Swapping side chains on a nanobody against a MerR-type domain

The starting design is a 126-residue nanobody that sits against the helices and loops of an HTH merR-type domain-containing protein from Pseudonocardiaceae. Every structure here, like every gain, loss or tie, is computed rather than measured.

Target sequence: MAVKLVSSGVLARELGVTVRTVQHWVADGLIEPDARTAGGHARFDVARVRAELLADRPQARPRPGQG

Starting nanobody: QVQLQESGGGLVQAGGSLRLSCAASERTLSRYTVGWFRQGPGKEREFAAAITRKKDRTYYADSVKGRFTISRDNDKNTVYLQMNSLKPDDTAVYYCAAAKVMGIDPGERTAFISYWGQGTQVTVSS

The two are predicted to dock like this:
Amino acid sequence: MAVKLVSSGVLARELGVTVRTVQHWVADGLIEPDARTAGGHARFDVARVRAELLADRPQARPRPGQG
Amino acid sequence: QVQLQESGGGLVQAGGSLRLSCAASERTLSRYTVGWFRQGPGKEREFAAAITRKKDRTYYADSVKGRFTISRDNDKNTVYLQMNSLKPDDTAVYYCAAAKVMGIDPGERTAFISYWGQGTQVTVSS
């Protein structure tokens, strides 16, 4: 099943932050894009980024409804 | 599980200095962005300063810029907040916090915080 990659703007909305914040995180090496488009635009797997940012929390919760 | 403990708070006269410390129970504090937040009497908790994991980039609230300096000592597993030129308005409980990332804007800064310290009181008299 193919992984859906989203823009910095969509990632920002999914994480509840501004796109400026995502851009700063990438520039500082705190997160890395999963891919870049031919035009150089960053693309992200939301589930991977969320898991990385929350990796030290003890609670794991299944993602709803994905088939 | 990381436990954070602040120390170095106390009573100081205006114009004085204090250094706060944030120590972690585990020797992996270098893997976190660490921030200081403060809550003054009758006020909401606000961001003061942060130091990022990896590049040790520093960020400061406008109200403390030029007076406070955040630094990291990975050998001691500790983050410091040097507070100079203290003003009565700096009176607050100061909390350290650890996260993989922190947001840049005030409304998003705490969303990814994994661990909070218990807080240390700083009181600046006139």

Numbering runs sequentially along each chain, without an antibody scheme. The binder's CDR3 loop covers the target's hydrophobic Leu15, Val17, Trp25, Leu30 and Leu53, and reaches its polar Thr18 and Thr21. CDR2 lies by target Asp28, while CDR1 and CDR3 meet target Asp56. Each trial applies swaps to the working design, the best binder so far.

Is the M102F variant, altered in CDR3, predicted to outperform the start? Result: No, they perform alike. Either residue hydrogen-bonds to target Trp25 through its backbone, which may explain the tie. Met102 stays.

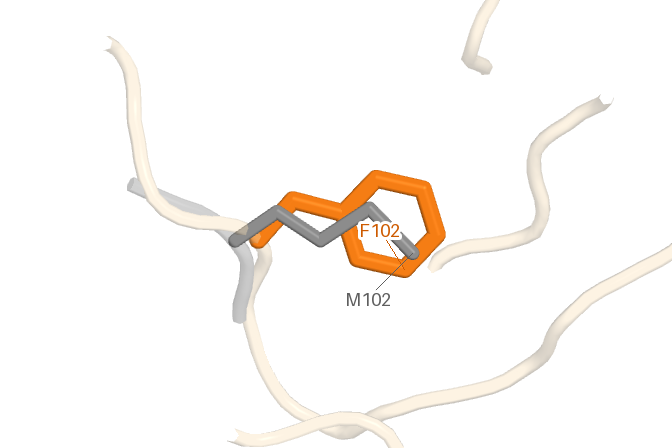
M102F, with the old side chain gray and the new orange; target residues, blue elsewhere, are too distant to draw. In every panel, a dashed line is a polar contact in that particular model; the text follows the consensus of the predictions, so the two can differ.

Do K100E and Y115L give a tighter or looser predicted binder? Result: Far looser. Binder Lys100 forms a salt bridge with target Asp56, and Tyr115 hydrogen-bonds to that residue's backbone. The variant cannot be placed reliably. Glutamate may repel the aspartate, though neither swap is tested alone.

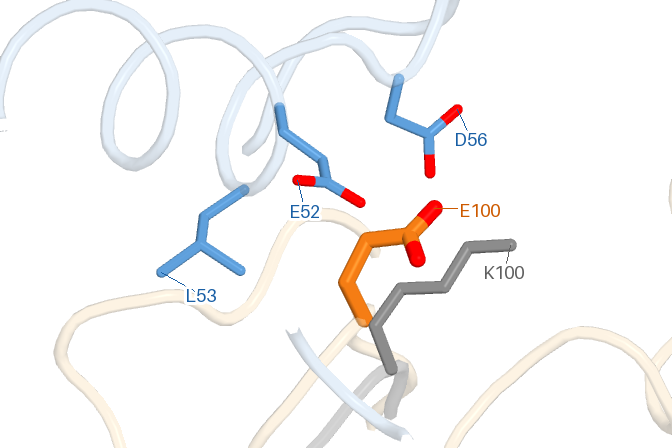
K100E beside target Glu52, Leu53 and Asp56.

Would D105S with Y115G be expected to raise or lower binding? Result: Most likely neither. Binder Ser105 gives up a salt bridge to target Arg20, and Gly115 leaves target Asp56 and only grazes Pro58. The old contacts appear dispensable, but the swaps are not kept.

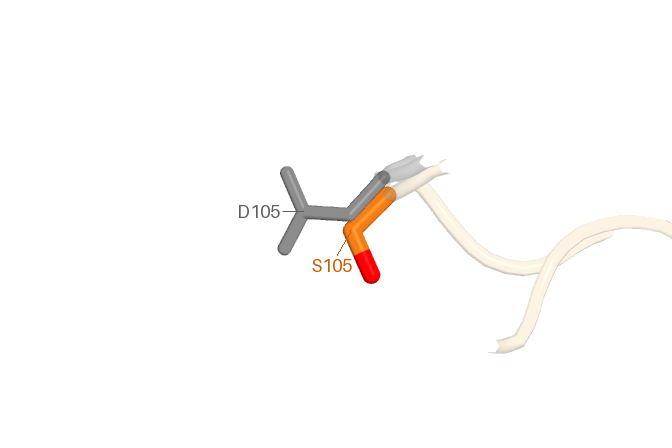
D105S, with the old binder laid onto the new pose and no target residue near enough to draw.

Does combining K54I, R57F, E108P and Y115K improve modelled binding? Result: No, it falls sharply. Among the groups removed are binder Arg57, which pairs with target Asp28, and binder Glu108, which hydrogen-bonds to target Thr18 and Thr21. Proline could also distort the loop, but with several swaps and no trustworthy structure, the cause is unclear.

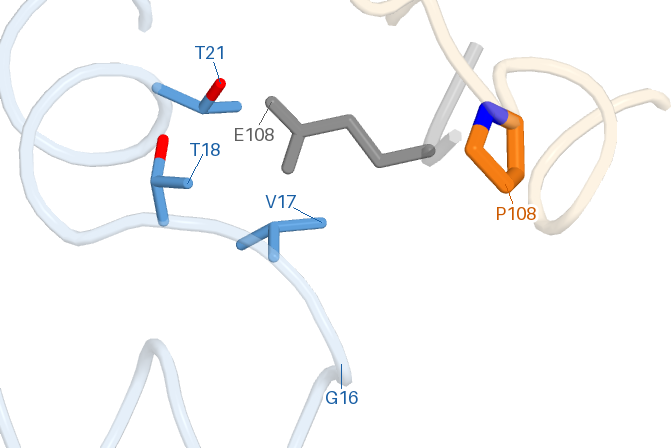
E108P laid onto the earlier design's pose, near target Gly16, Val17, Thr18 and Thr21.

Is Y115F alone predicted to bind more tightly or more loosely? Result: More tightly, and it becomes the working design. Without the hydroxyl, the ring loses its hydrogen bond to the backbone of target Asp56 and only brushes that residue. The bond seems unnecessary, though the contacts do not explain the gain.

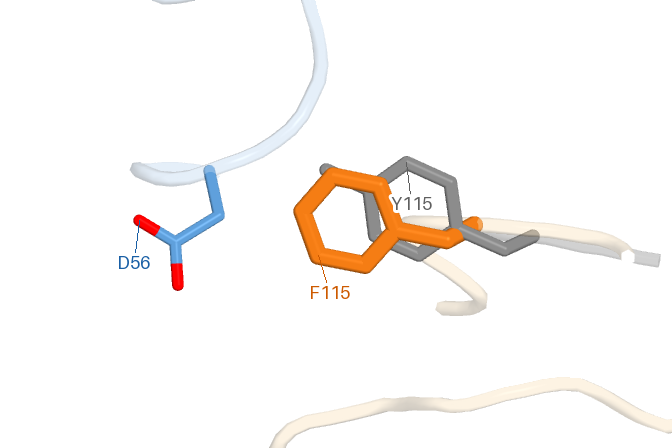
Y115F beside target Asp56.

Should I104Y with E108F raise or lower computed binding? Result: Lower it greatly. Binder Ile104 rests against target Thr21 and His24, whereas the bulkier tyrosine only skims the surface. Binder Phe108 still meets target Val17 but loses glutamate's hydrogen bonds to Thr18 and Thr21. Either loss could matter, and new bonds elsewhere apparently fail to compensate.

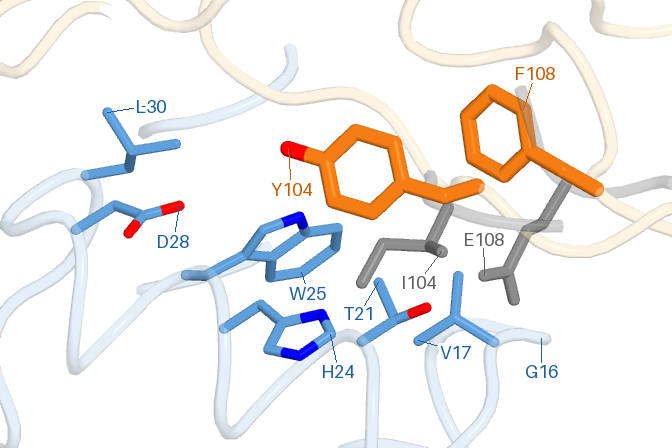
E108F and I104Y among target Val17, Thr21, His24 and Trp25.

Is the variant with F112R and I113P expected to outperform the working design? Result: No, it underperforms badly and has no dependable pose. Binder Phe112 nestles among target Leu15, Trp25, Leu53 and Leu54, an oily setting that probably suits charged arginine poorly. Binder Ile113 has only glancing contact with target Arg57, but proline there could strain the backbone.

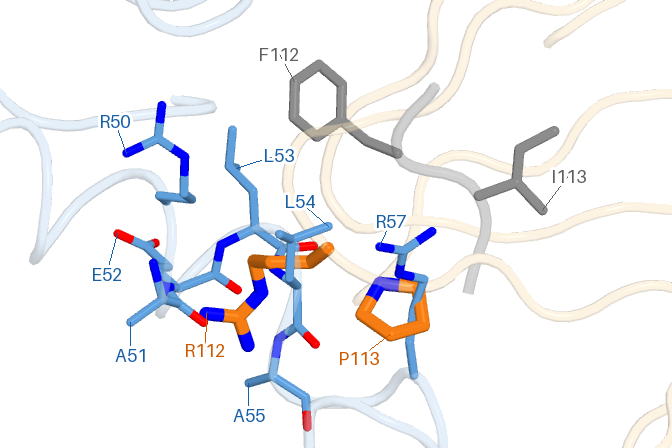
F112R and I113P laid onto the earlier design's pose, near target Leu53, Leu54 and Arg57.

Does I104A make the predicted binding tighter or looser? Result: Looser, so Ile104 stays. Alanine keeps the backbone hydrogen bond to target Thr21 but loses the snug fit against Thr21 and His24. This single swap suggests that the larger side chain contributes by covering that stretch of helix.

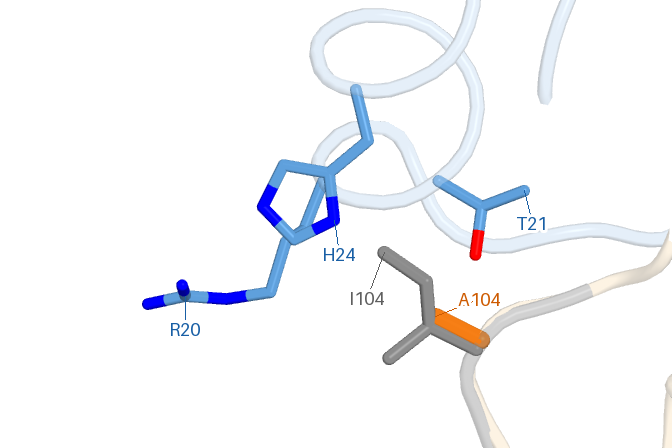
I104A facing target Arg20, Thr21 and His24.

Would K54Y with S114Q be expected to raise or lower binding? Result: Lower it, most likely. Binder Lys54 lies against target Gly29 and Leu30, and binder Ser114 against target Asp56 and Arg57. Their replacements hardly reach the target, and binder Tyr32 and Arg53 lose packing too. The larger side chains may shift how the loops settle.

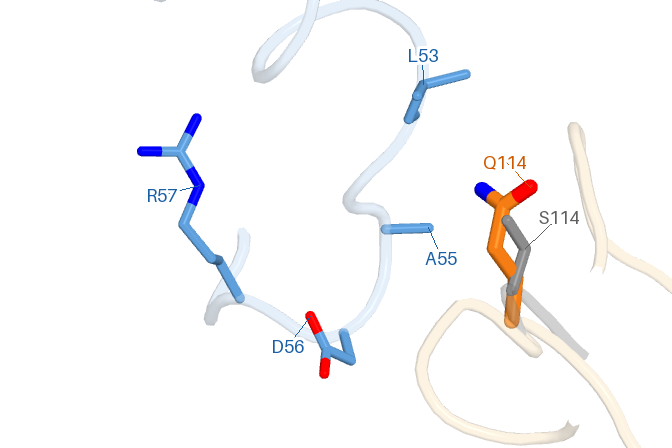
S114Q near target Leu53, Ala55, Asp56 and Arg57.

Does a variant with T52Q, Y59M, D105E and A111K beat the working design in predicted binding? Result: Yes, and all four swaps are carried forward. Binder Gln52 hydrogen-bonds to target Asp28 and leans on Leu30, where threonine has no lasting contact in the working design. Binder Lys111 adds contact with target Gly16 and a backbone hydrogen bond to target Arg57. Binder positions 59 and 105 engage little before or after. Longer reach at 52 and 111 may help, but no swap is isolated.

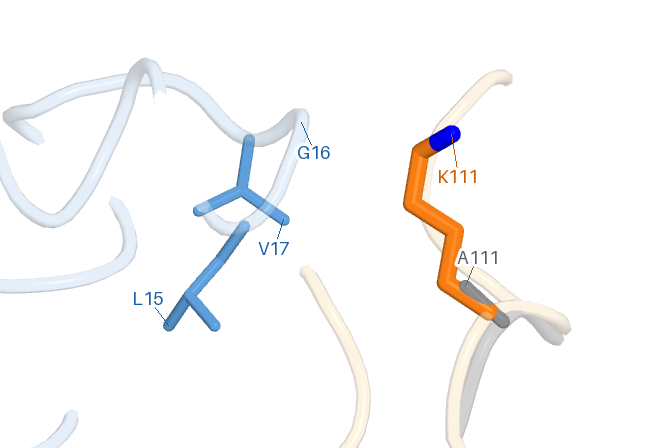
A111K beside target Leu15, Gly16 and Val17.

Is T33S, in CDR1, a tighter or looser binder in the model? Result: Neither, so it is set aside. Neither residue holds a contact with the target. Elsewhere, binder Glu108 settles against target Thr21 while binder Gln52 lets go of target Asp28, shifts that may offset each other.

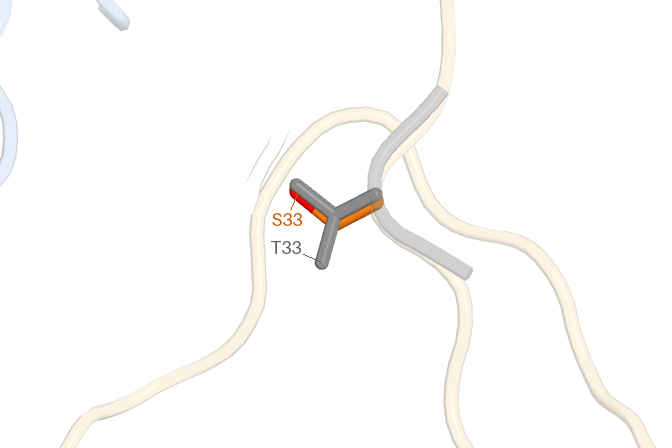
T33S, with no target residue near enough to draw.

Would T33S and M102F together raise or lower expected binding? Result: Raise it, and both join the working design. Each swap ties alone, although M102F does so on the starting design. Binder Ser33 still lacks steady contact, and Phe102 keeps the backbone bond to target Trp25. Other shifts match T33S alone, except that binder Glu105 now rests on target Thr18. The contacts offer no clear explanation.

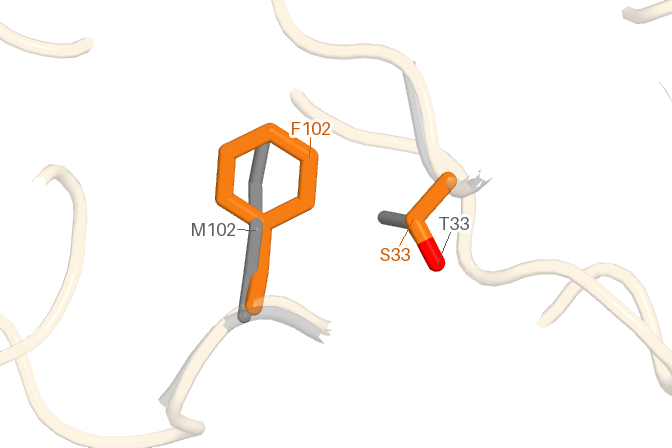
M102F and T33S, with no target residue within drawing range.

Are Y32W, R57N, V101S and F112N together predicted to improve binding? Result: No, they weaken it greatly. Binder Ser101 loses valine's contact with target Leu53, and binder Asn112 loses the ring's contacts with target Leu15, Val17 and Trp25. The other swaps remove a hydrogen bond to target Asp56 and reduce the Asp28 salt bridge to a hydrogen bond. Putting small polar groups on the hydrophobic patch is a plausible cause, though not an isolated one.

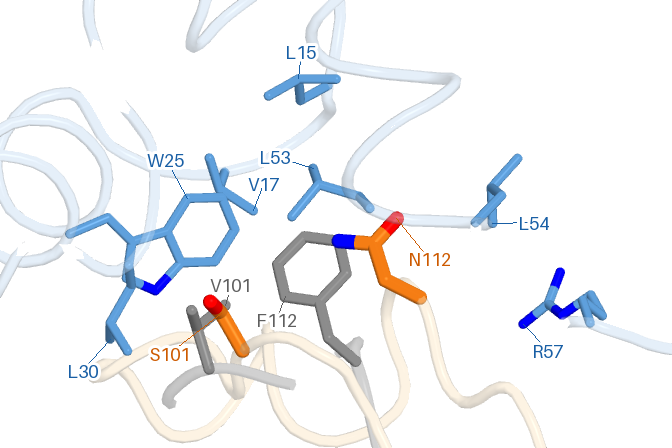
F112N and V101S by target Leu15, Val17, Trp25, Leu30 and Leu53.

Is I104L predicted to bind more tightly or more loosely? Result: Neither, and isoleucine stays. Leucine covers target Arg20, Thr21 and His24 as isoleucine does and keeps the backbone bond to Thr21. Set beside alanine, this suggests that size matters more here than branching.

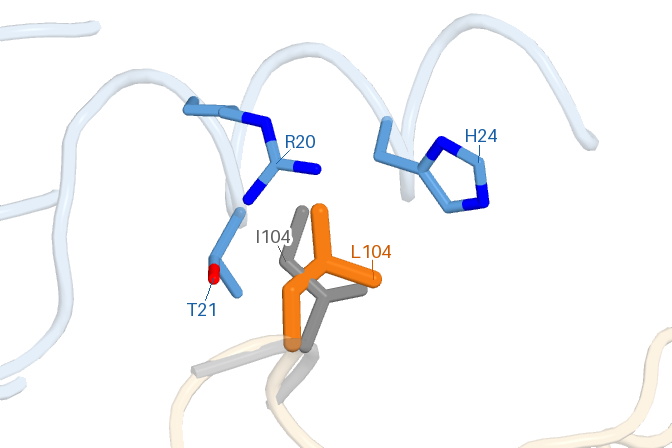
I104L facing target Arg20, Thr21 and His24.

Should R57H with I104L raise or lower modelled binding? Result: Most likely neither, and the pair is not kept. Binder His57 trades arginine's salt bridge with target Asp28 for contact with target His24, to which binder Gln52 now hydrogen-bonds. Leucine again mimics isoleucine, so that salt bridge looks replaceable.

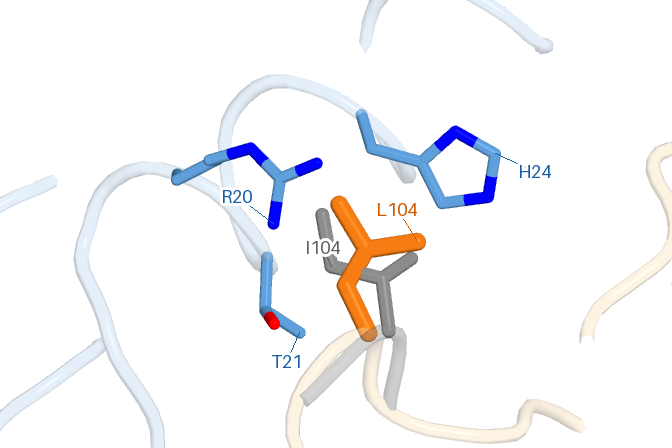
I104L in the paired variant, with target Arg20, Thr21 and His24.

Is G103T with E108Y expected to outperform the working design? Result: No, it underperforms. Binder Thr103 presses against target Thr21 and Trp25, and binder Tyr108 against target Leu15, Val17 and Trp25. However, glutamate's hydrogen bonds to target Thr18 and Thr21 vanish, as do the backbone bonds from binder Phe102 and Ile104. Extra packing apparently cannot cover these losses, even with binder Glu105 taking up bonds to the threonines.

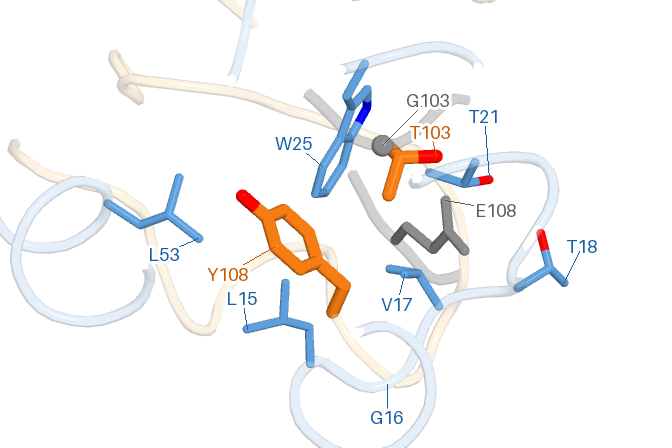
E108Y and G103T among target Leu15, Val17, Thr18, Thr21 and Trp25.

The best design overall carries T33S, T52Q, Y59M, M102F, D105E, A111K and Y115F. It is predicted to bind far better than the start, with a confidently modelled interface.

Final nanobody: QVQLQESGGGLVQAGGSLRLSCAASERTLSRYSVGWFRQGPGKEREFAAAIQRKKDRTMYADSVKGRFTISRDNDKNTVYLQMNSLKPDDTAVYYCAAAKVFGIEPGERTKFISFWGQGTQVTVSS

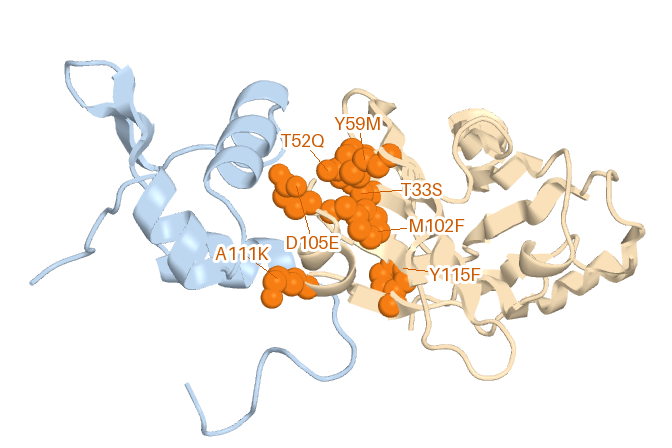
The whole final complex, target pale blue and binder pale orange, with side chains that differ from the start as orange spheres.

The predictions favor a binder that covers the target's hydrophobic patch around Trp25 and Leu53 with nonpolar side chains, here Val101 and Phe112. Binder position 104 does best with isoleucine or leucine against target Thr21 and His24. Around that core, they favor keeping binder Glu108 to accept hydrogen bonds from target Thr18 and Thr21, and binder Lys100 opposite target Asp56. Of these positions, only 104 is tested alone.

At the binder's rim, the predictions prefer phenylalanine to tyrosine at 115, along with the group containing Gln52 and Lys111 and the pairing of Ser33 with Phe102. Salt bridges to target Arg20 and Asp28 appear negotiable. What they disfavor is alanine at binder position 104, and combinations that put polar groups on the hydrophobic patch, reverse the charge at 100, add proline to CDR3 or trade Glu108 for an aromatic ring.